The target was a bacterial carrier domain-containing protein.

Target sequence: MIPLKEQIRAFVVESFLFGDTTRTIADDASLIENDIIDSTGILELVTFVEDSFGITVGDAEILPANFDSISKVAAFIASKRSATGPIAAVA

Starting nanobody, numbered sequentially along the chain: QVQLQESGGGLVQPGGSLRLSCAASGGTLANNKSSWVRQAPGEGREWVSSILGRPGLLFYADSVKGRFTIARDNVKNTLYLLMDSLKSDDTAVYYCAKEEYTEEEGEQVHWGQGTQVTVSS

The two are predicted to dock like this:
Amino acid sequence: MIPLKEQIRAFVVESFLFGDTTRTIADDASLIENDIIDSTGILELVTFVEDSFGITVGDAEILPANFDSISKVAAFIASKRSATGPIAAVA
Amino acid sequence: QVQLQESGGGLVQPGGSLRLSCAASGGTLANNKSSWVRQAPGEGREWVSSILGRPGLLFYADSVKGRFTIARDNVKNTLYLLMDSLKSDDTAVYYCAKEEYTEEEGEQVHWGQGTQVTVSS
Repeated sequence: MIPLKEQIRAFVVESFLFGDTTRTIADDASLIENDIIDSTGILELVTFVEDSFGITVGDAEILPANFDSISKVAAFIASKRSATGPIAAVA
Repeated sequence: QVQLQESGGGLVQPGGSLRLSCAASGGTLANNKSSWVRQAPGEGREWVSSILGRPGLLFYADSVKGRFTIARDNVKNTLYLLMDSLKSDDTAVYYCAKEEYTEEEGEQVHWGQGTQVTVSS
């Protein structure tokens, strides 16, 4: 079973680090401040999330708080897939 | 509702190769996650490989890395598992699985009926 964070990490490495698996990205590291993604990269990440996990990302949800690290993307996906109320996410 | 049918299994000698196919109907394989899972006699199910979404990210279990290749043909709506350098402990029934999520129905997993792979000298 592939953990959610590892699925997100694989996309980041493939799409923004051009497949360089030797470069380490901490789960909480800012993707923007580390120059891994820019504004176009955020939109590619949103498309990946929608296509891979079947969720809808509204324009108001495209925020650094939701997408600026592997952990934030994982938490956002978990919150969307659980649909109702506060959820003790399995991260 | 997606339906999955595996084919391509058979008897092969150690070191041999096989190609498994999983034809999908009633839904697409082009999004979400599609996987191969195997079950050896007397064992639980073991995840083998997955292809995730668009652009089609590939994942493999450590036991099959370098020997197996997952592929998806979106035109034929078919998932493949190309198996090389087969070993006796690859003997199992191989299942195709499609994981789908919708906001209306939540998470659903669709399974094929399986195809037998036997590696024996």

All structures and effects on binding described here were computed, not measured.

## Trial 1: Two CDR3 glutamates

E103Y/E107W came out far behind the starting nanobody in the prediction. The binder's Glu103 had hydrogen-bonded to the backbone of target Thr56, while Glu107 formed a salt bridge with target Arg81. Neutral aromatics cannot supply that charge pairing, a possible reason the variant had no reliable binding position.

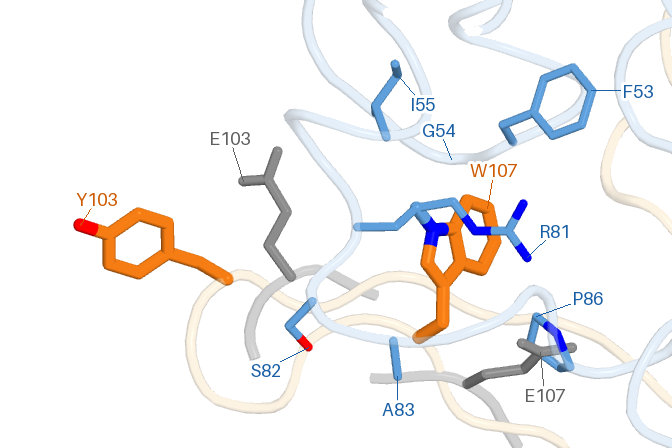
E103Y/E107W, with old side chains in gray, new ones in orange, and target residues including Ile55 and Arg81 in blue. Each close-up shows one of several predicted models, with close polar atoms joined by dashes; the discussion ignores those that don't recur across predictions.

## Trial 2: A ring in CDR1

K33F was predicted to diminish binding sharply. The binder's Lys33 had only grazed target Met1 and Gln7, so lost contacts hardly explain the result. The rigid ring may not have fitted.

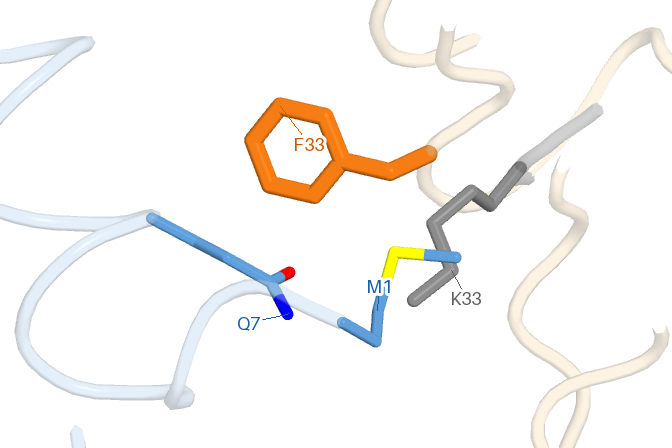
K33F beside target Met1 and Gln7.

## Trial 3: Polar side chains in two loops

With F59T/E99Q/Y101T/E107R, computed binding went down steeply. The binder's Phe59 had rested against target Ile2, Gln7 and Ala10, and its Tyr101 against target Gly54, Ile55 and Arg81. Threonines removed both rings, and E107R put a positive charge where Arg81's partner had been. Binder Glu99 had no lasting contact. No single change could be blamed.

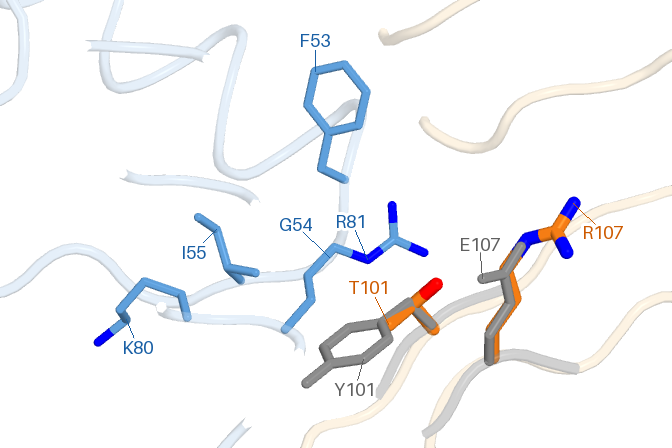
Y101T/E107R overlaid on the parent's pose, near target Gly54, Ile55 and Arg81.

## Trial 4: Charge and shape

L52E/R54E/F59M/Y101W scored far below the parent. In CDR2, Leu52 had nestled against target Gln7, Phe48 and Ser52, and Arg54 had formed a salt bridge with target Asp51. The glutamates plausibly brought charge into a partly oily site and repelled Asp51, though their effects could not be separated from those of the two ring replacements.

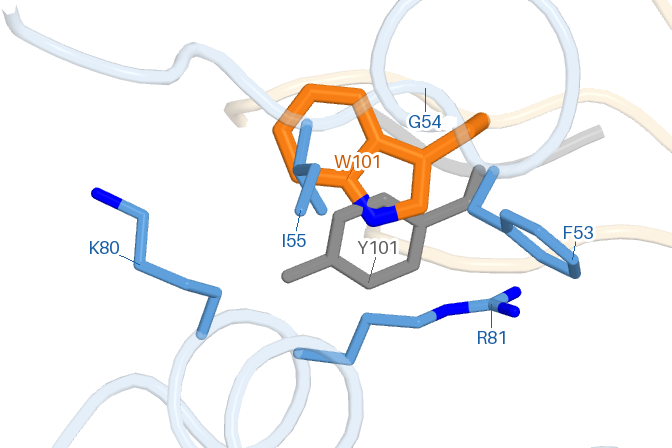
Y101W overlaid on the parent's pose, near target Gly54, Ile55 and Arg81.

## Trial 5: Phenylalanine at 52

The predicted effect of L52F was negative. Phenylalanine kept the binder's position 52 hydrophobic, yet the variant could not be placed confidently. The space beside target Phe48 may have suited leucine's smaller, branched shape.

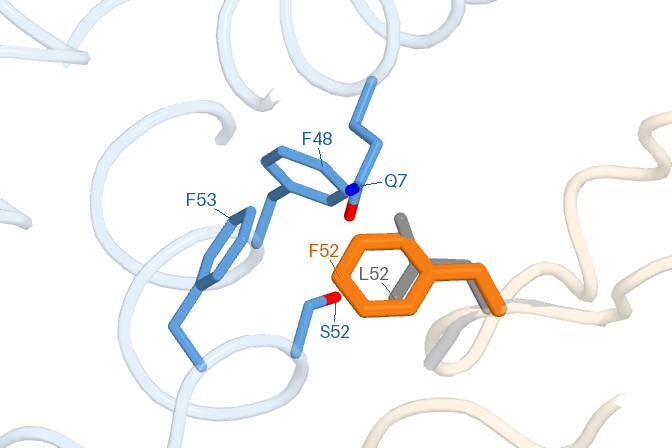
L52F among target Gln7, Phe48 and Ser52.

## Trial 6: Valine at 59

F59V sent computed binding far down. Valine is also hydrophobic, but was probably too short to span target Ile2, Gln7 and Ala10 as the binder's Phe59 had.

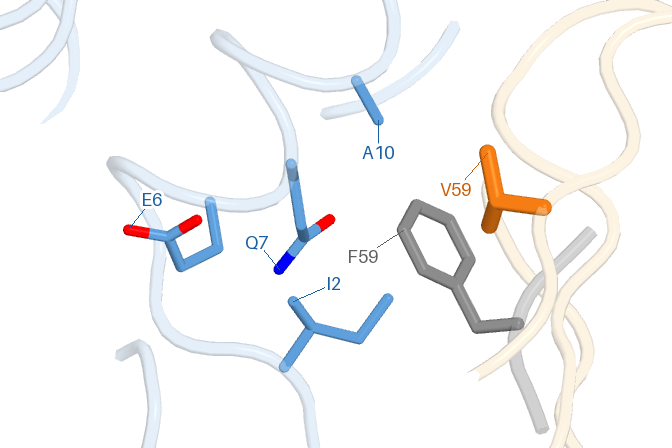
F59V beside target Ile2, Gln7 and Ala10.

## Trial 7: Two changes in CDR2

P55L/L57S fell far behind in the prediction. The binder's Leu57 had covered target Ala10, Phe11, Glu14 and Phe48, whereas Pro55 merely brushed the two phenylalanines. A small, polar serine likely left this largely hydrophobic patch exposed, although losing proline could also have altered the loop.

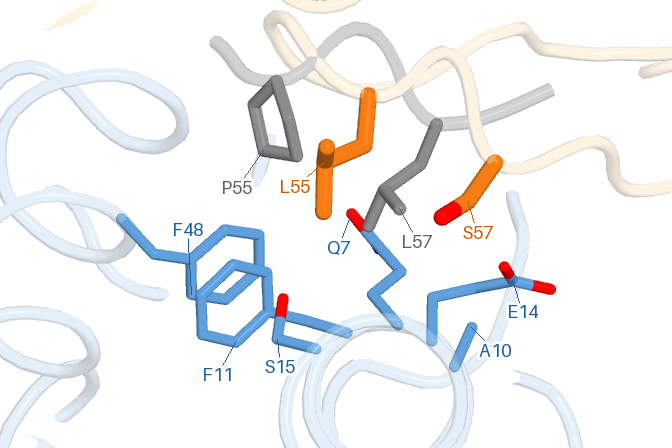
P55L/L57S near target Ala10, Phe11, Glu14 and Phe48.

## Trial 8: A longer amide at 32

N32Q was predicted to boost binding greatly, and the variant became the new parent. In CDR1, Asn32 had made a backbone-to-backbone hydrogen bond with target Asp51. Glutamine kept it and added packing against target Ser52 and Gly54, presumably thanks to the reach of one extra methylene. Elsewhere, binder Glu103 gained contact with target Thr84, while binder Tyr101 lost its contact with Gly54.

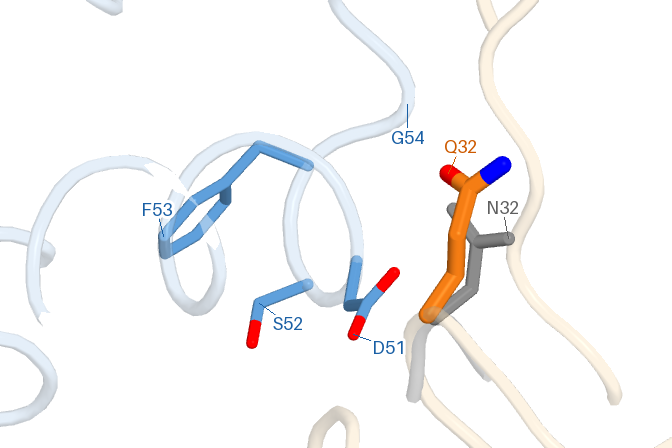
N32Q beside target Asp51, Ser52 and Gly54.

## Trial 9: Charges at 59 and 107

F59K/E107L scored far below the new parent. Lysine replaced the binder's ring with a charge beside the target's nonpolar Ile2 and Ala10, and leucine removed the salt bridge to target Arg81. Either could have been costly.

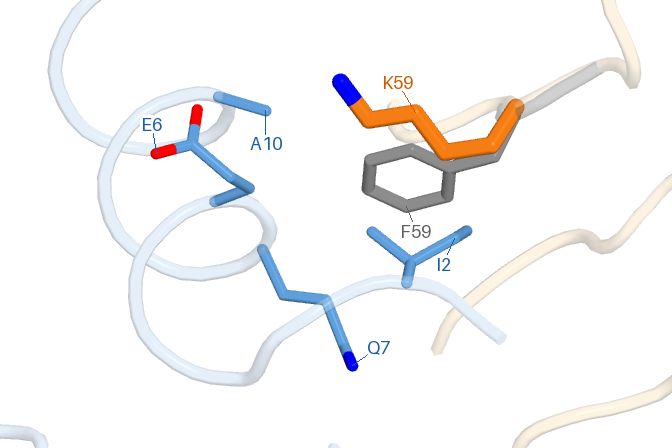
F59K overlaid on the parent's pose, near target Ile2, Gln7 and Ala10.

## Trial 10: Four packing positions

Computed binding went down heavily with L52D/L57W/F59M/Y101I. All four binder residues had packed against the target. Aspartate near target Phe48 and a bulky tryptophan near target Phe11 were plausible liabilities, but no dependable complex emerged to show which change mattered.

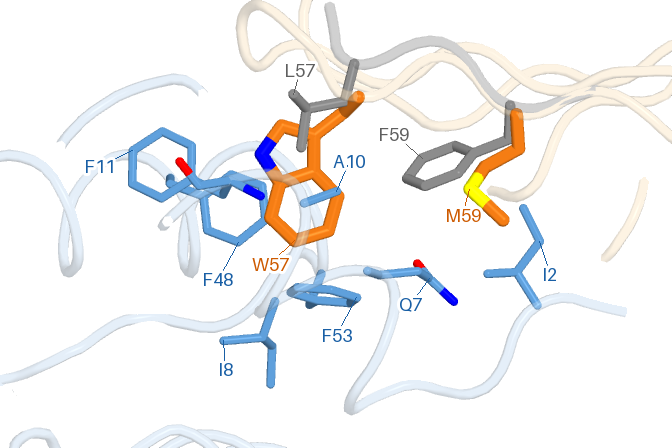
L57W/F59M overlaid on the parent's pose, near target Ile2, Ala10, Phe11 and Phe48.

## Trial 11: Positions 32 and 103

Q32H/E103Q had a strongly negative predicted effect. Histidine's ring may have fitted target Ser52 and Gly54 less well than the binder's flexible Gln32. However, binder Glu103, which had leaned on target Thr84, lost its charge at the same time.

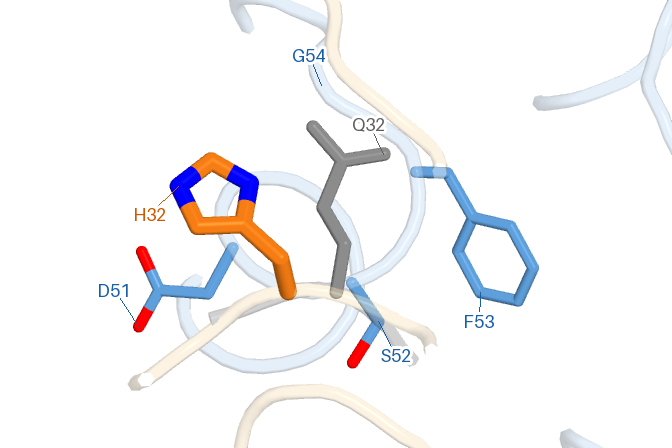
Q32H beside target Asp51, Ser52 and Gly54.

## Trial 12: Neighboring histidines

N31H/Q32H came out far behind in the prediction. The binder's Asn31 had only skimmed target Asp51. Suspicion therefore fell on Q32H, shared with the previous trial, though it was never tested alone.

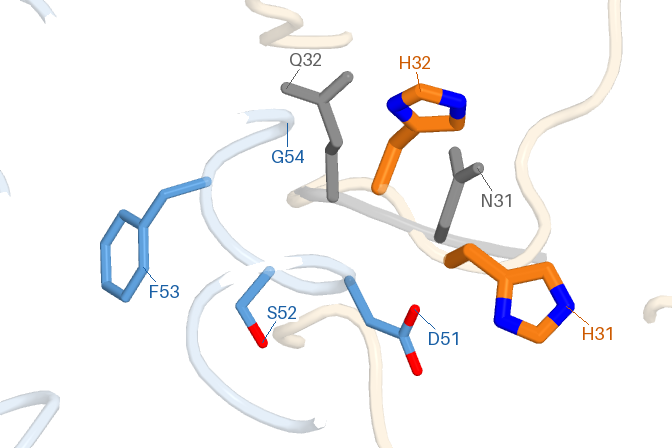
N31H/Q32H along target Asp51 to Gly54.

## Trial 13: A hydroxyl at 59

F59Y was predicted to diminish binding severely, despite adding only a hydroxyl. The binder's ring may have sat too snugly against target Ile2, Gln7 and Ala10 to accommodate an extra polar group.

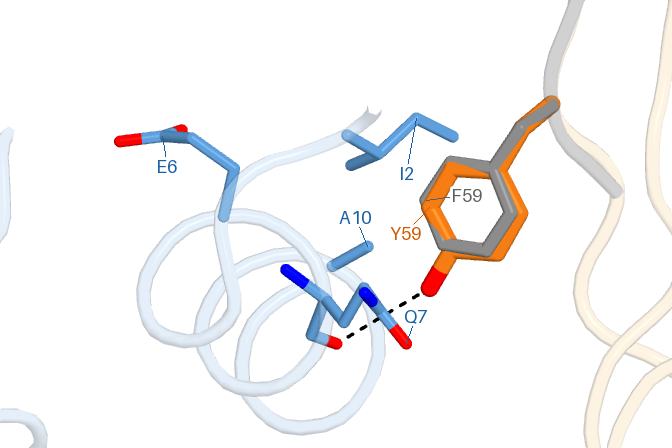
F59Y beside target Ile2, Gln7 and Ala10.

## Trial 14: Positions 33 and 55

Computed binding went up with K33M/P55Y, and both changes were carried forward. In the parent, Lys33 had scarcely met target Gln7, and Pro55 had no consistent contact. Now Met33 packed against Gln7, and Tyr55 against target Phe11 and Phe48. Methionine offers an uncharged surface with more flexibility than the phenylalanine tried earlier, and tyrosine suits aromatic neighbors, so either may have helped.

Other contacts shifted too. Binder Arg54 gained a backbone hydrogen bond to target Asp51. Binder Tyr101 took over the contact with target Gly54 from Gln32, but lost its hydrogen bond to the backbone of target Arg81.

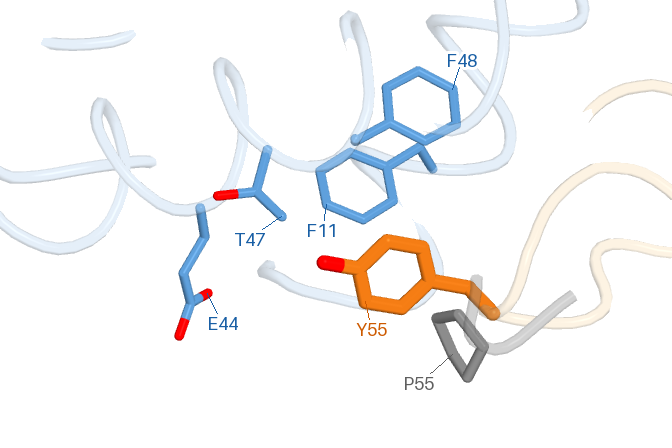
P55Y beside target Phe11 and Phe48.

## Trial 15: Across CDR2 and CDR3

L52F/R54N/F59W/Y101P scored far below the updated parent. L52F had already been unfavorable alone. The other changes shortened the side chain facing target Asp51, enlarged the ring at 59, and removed the tyrosine lying against target Ile55 and Arg81. Several losses may have added up.

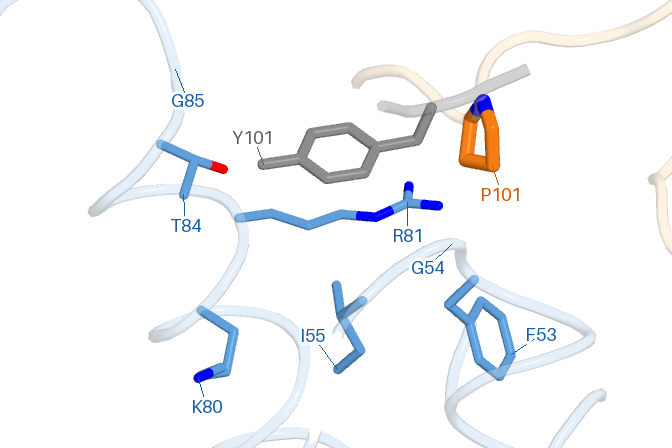
Y101P overlaid on the parent's pose, near target Ile55, Arg81 and Thr84.

## Trial 16: Threonines and ring swaps

N31T/S34T/Y55F/Y101W came out ahead in the prediction and became the parent. Binder Trp101 kept tyrosine's packing against target Gly54, Ile55 and Arg81, and traded a hydrogen bond to target Thr84 for packing against Thr84 and Gly85. Binder Phe55 stayed on target Phe11 but touched Glu14 instead of Phe48.

In CDR1, Thr31 only grazed target Asp51, where asparagine had packed, and position 34 still had no steady contact. Tryptophan's broader ring was thus a plausible contributor, though not an isolated one. In trial 4, its companion changes may have masked any benefit.

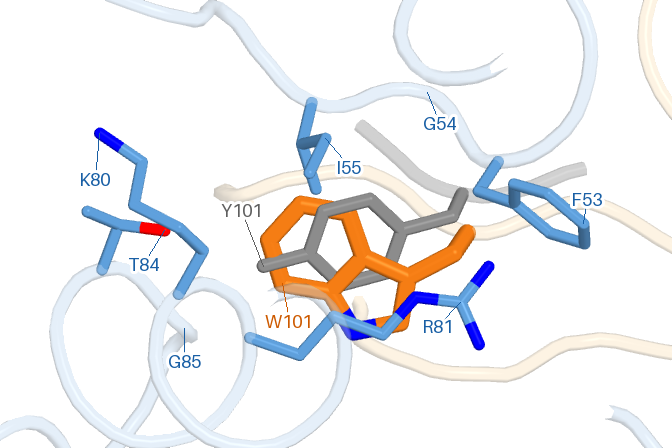
Y101W among target Gly54, Ile55, Arg81, Thr84 and Gly85.

## Trial 17: Tryptophan at 105

E105W left computed binding about level and was not kept. Both glutamate and tryptophan at this CDR3 position made only glancing contact with target Pro86, so the added surface apparently went unused.

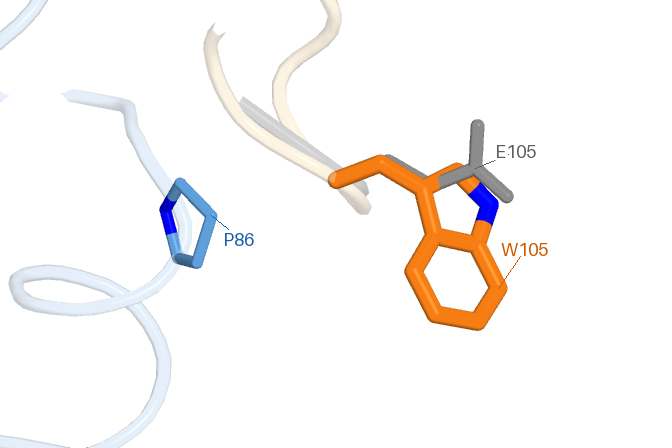
E105W near target Pro86.

## Trial 18: Tryptophan at 106

The predicted effect of G106W was strongly negative. The binder residue merely exchanged a faint contact with target Pro86 for one with Thr84, which does not explain the drop. CDR3 may have needed glycine's small size or backbone freedom.

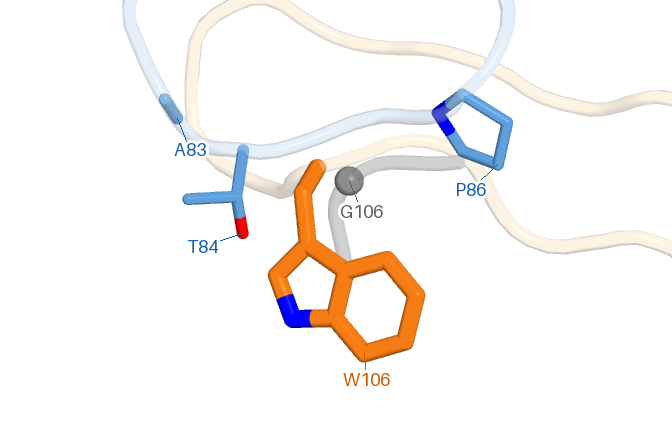
G106W near target Ala83, Thr84 and Pro86.

## The resulting design

The best design came from trial 16. It carried N31T/N32Q/K33M/S34T/P55F/Y101W and scored far above the start, with a confidently predicted interface.

Final sequence: QVQLQESGGGLVQPGGSLRLSCAASGGTLATQMTSWVRQAPGEGREWVSSILGRFGLLFYADSVKGRFTIARDNVKNTLYLLMDSLKSDDTAVYYCAKEEWTEEEGEQVHWGQGTQVTVSS

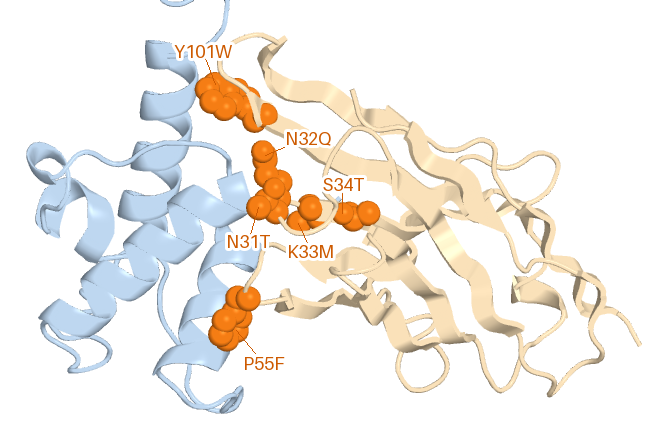
The final complex, with the target in pale blue, the binder in pale orange and the changed side chains as orange spheres.

The predictions favored a hydrophobic CDR2 face, with binder Leu52, Leu57 and Phe59 covering the target around Ile2, Gln7, Ala10, Phe11 and Phe48. Binder Gln32 beside target Ser52 gave the clearest single gain. Flexible, nonpolar Met33 and aromatic rings at binder positions 55 and 101 were favored within combinations. At the charged contacts, the best design retained Arg54 opposite target Asp51 and Glu107 opposite target Arg81.

The predictions argued against replacing the binder's Phe59, even with tyrosine, and against bulky rings at 33, 52 or 106. Combinations that put polar or charged residues into the hydrophobic face, removed a salt bridge or placed histidine at 32 also fell behind. Computed binding rose when the central contacts stayed intact and new packing was added around them.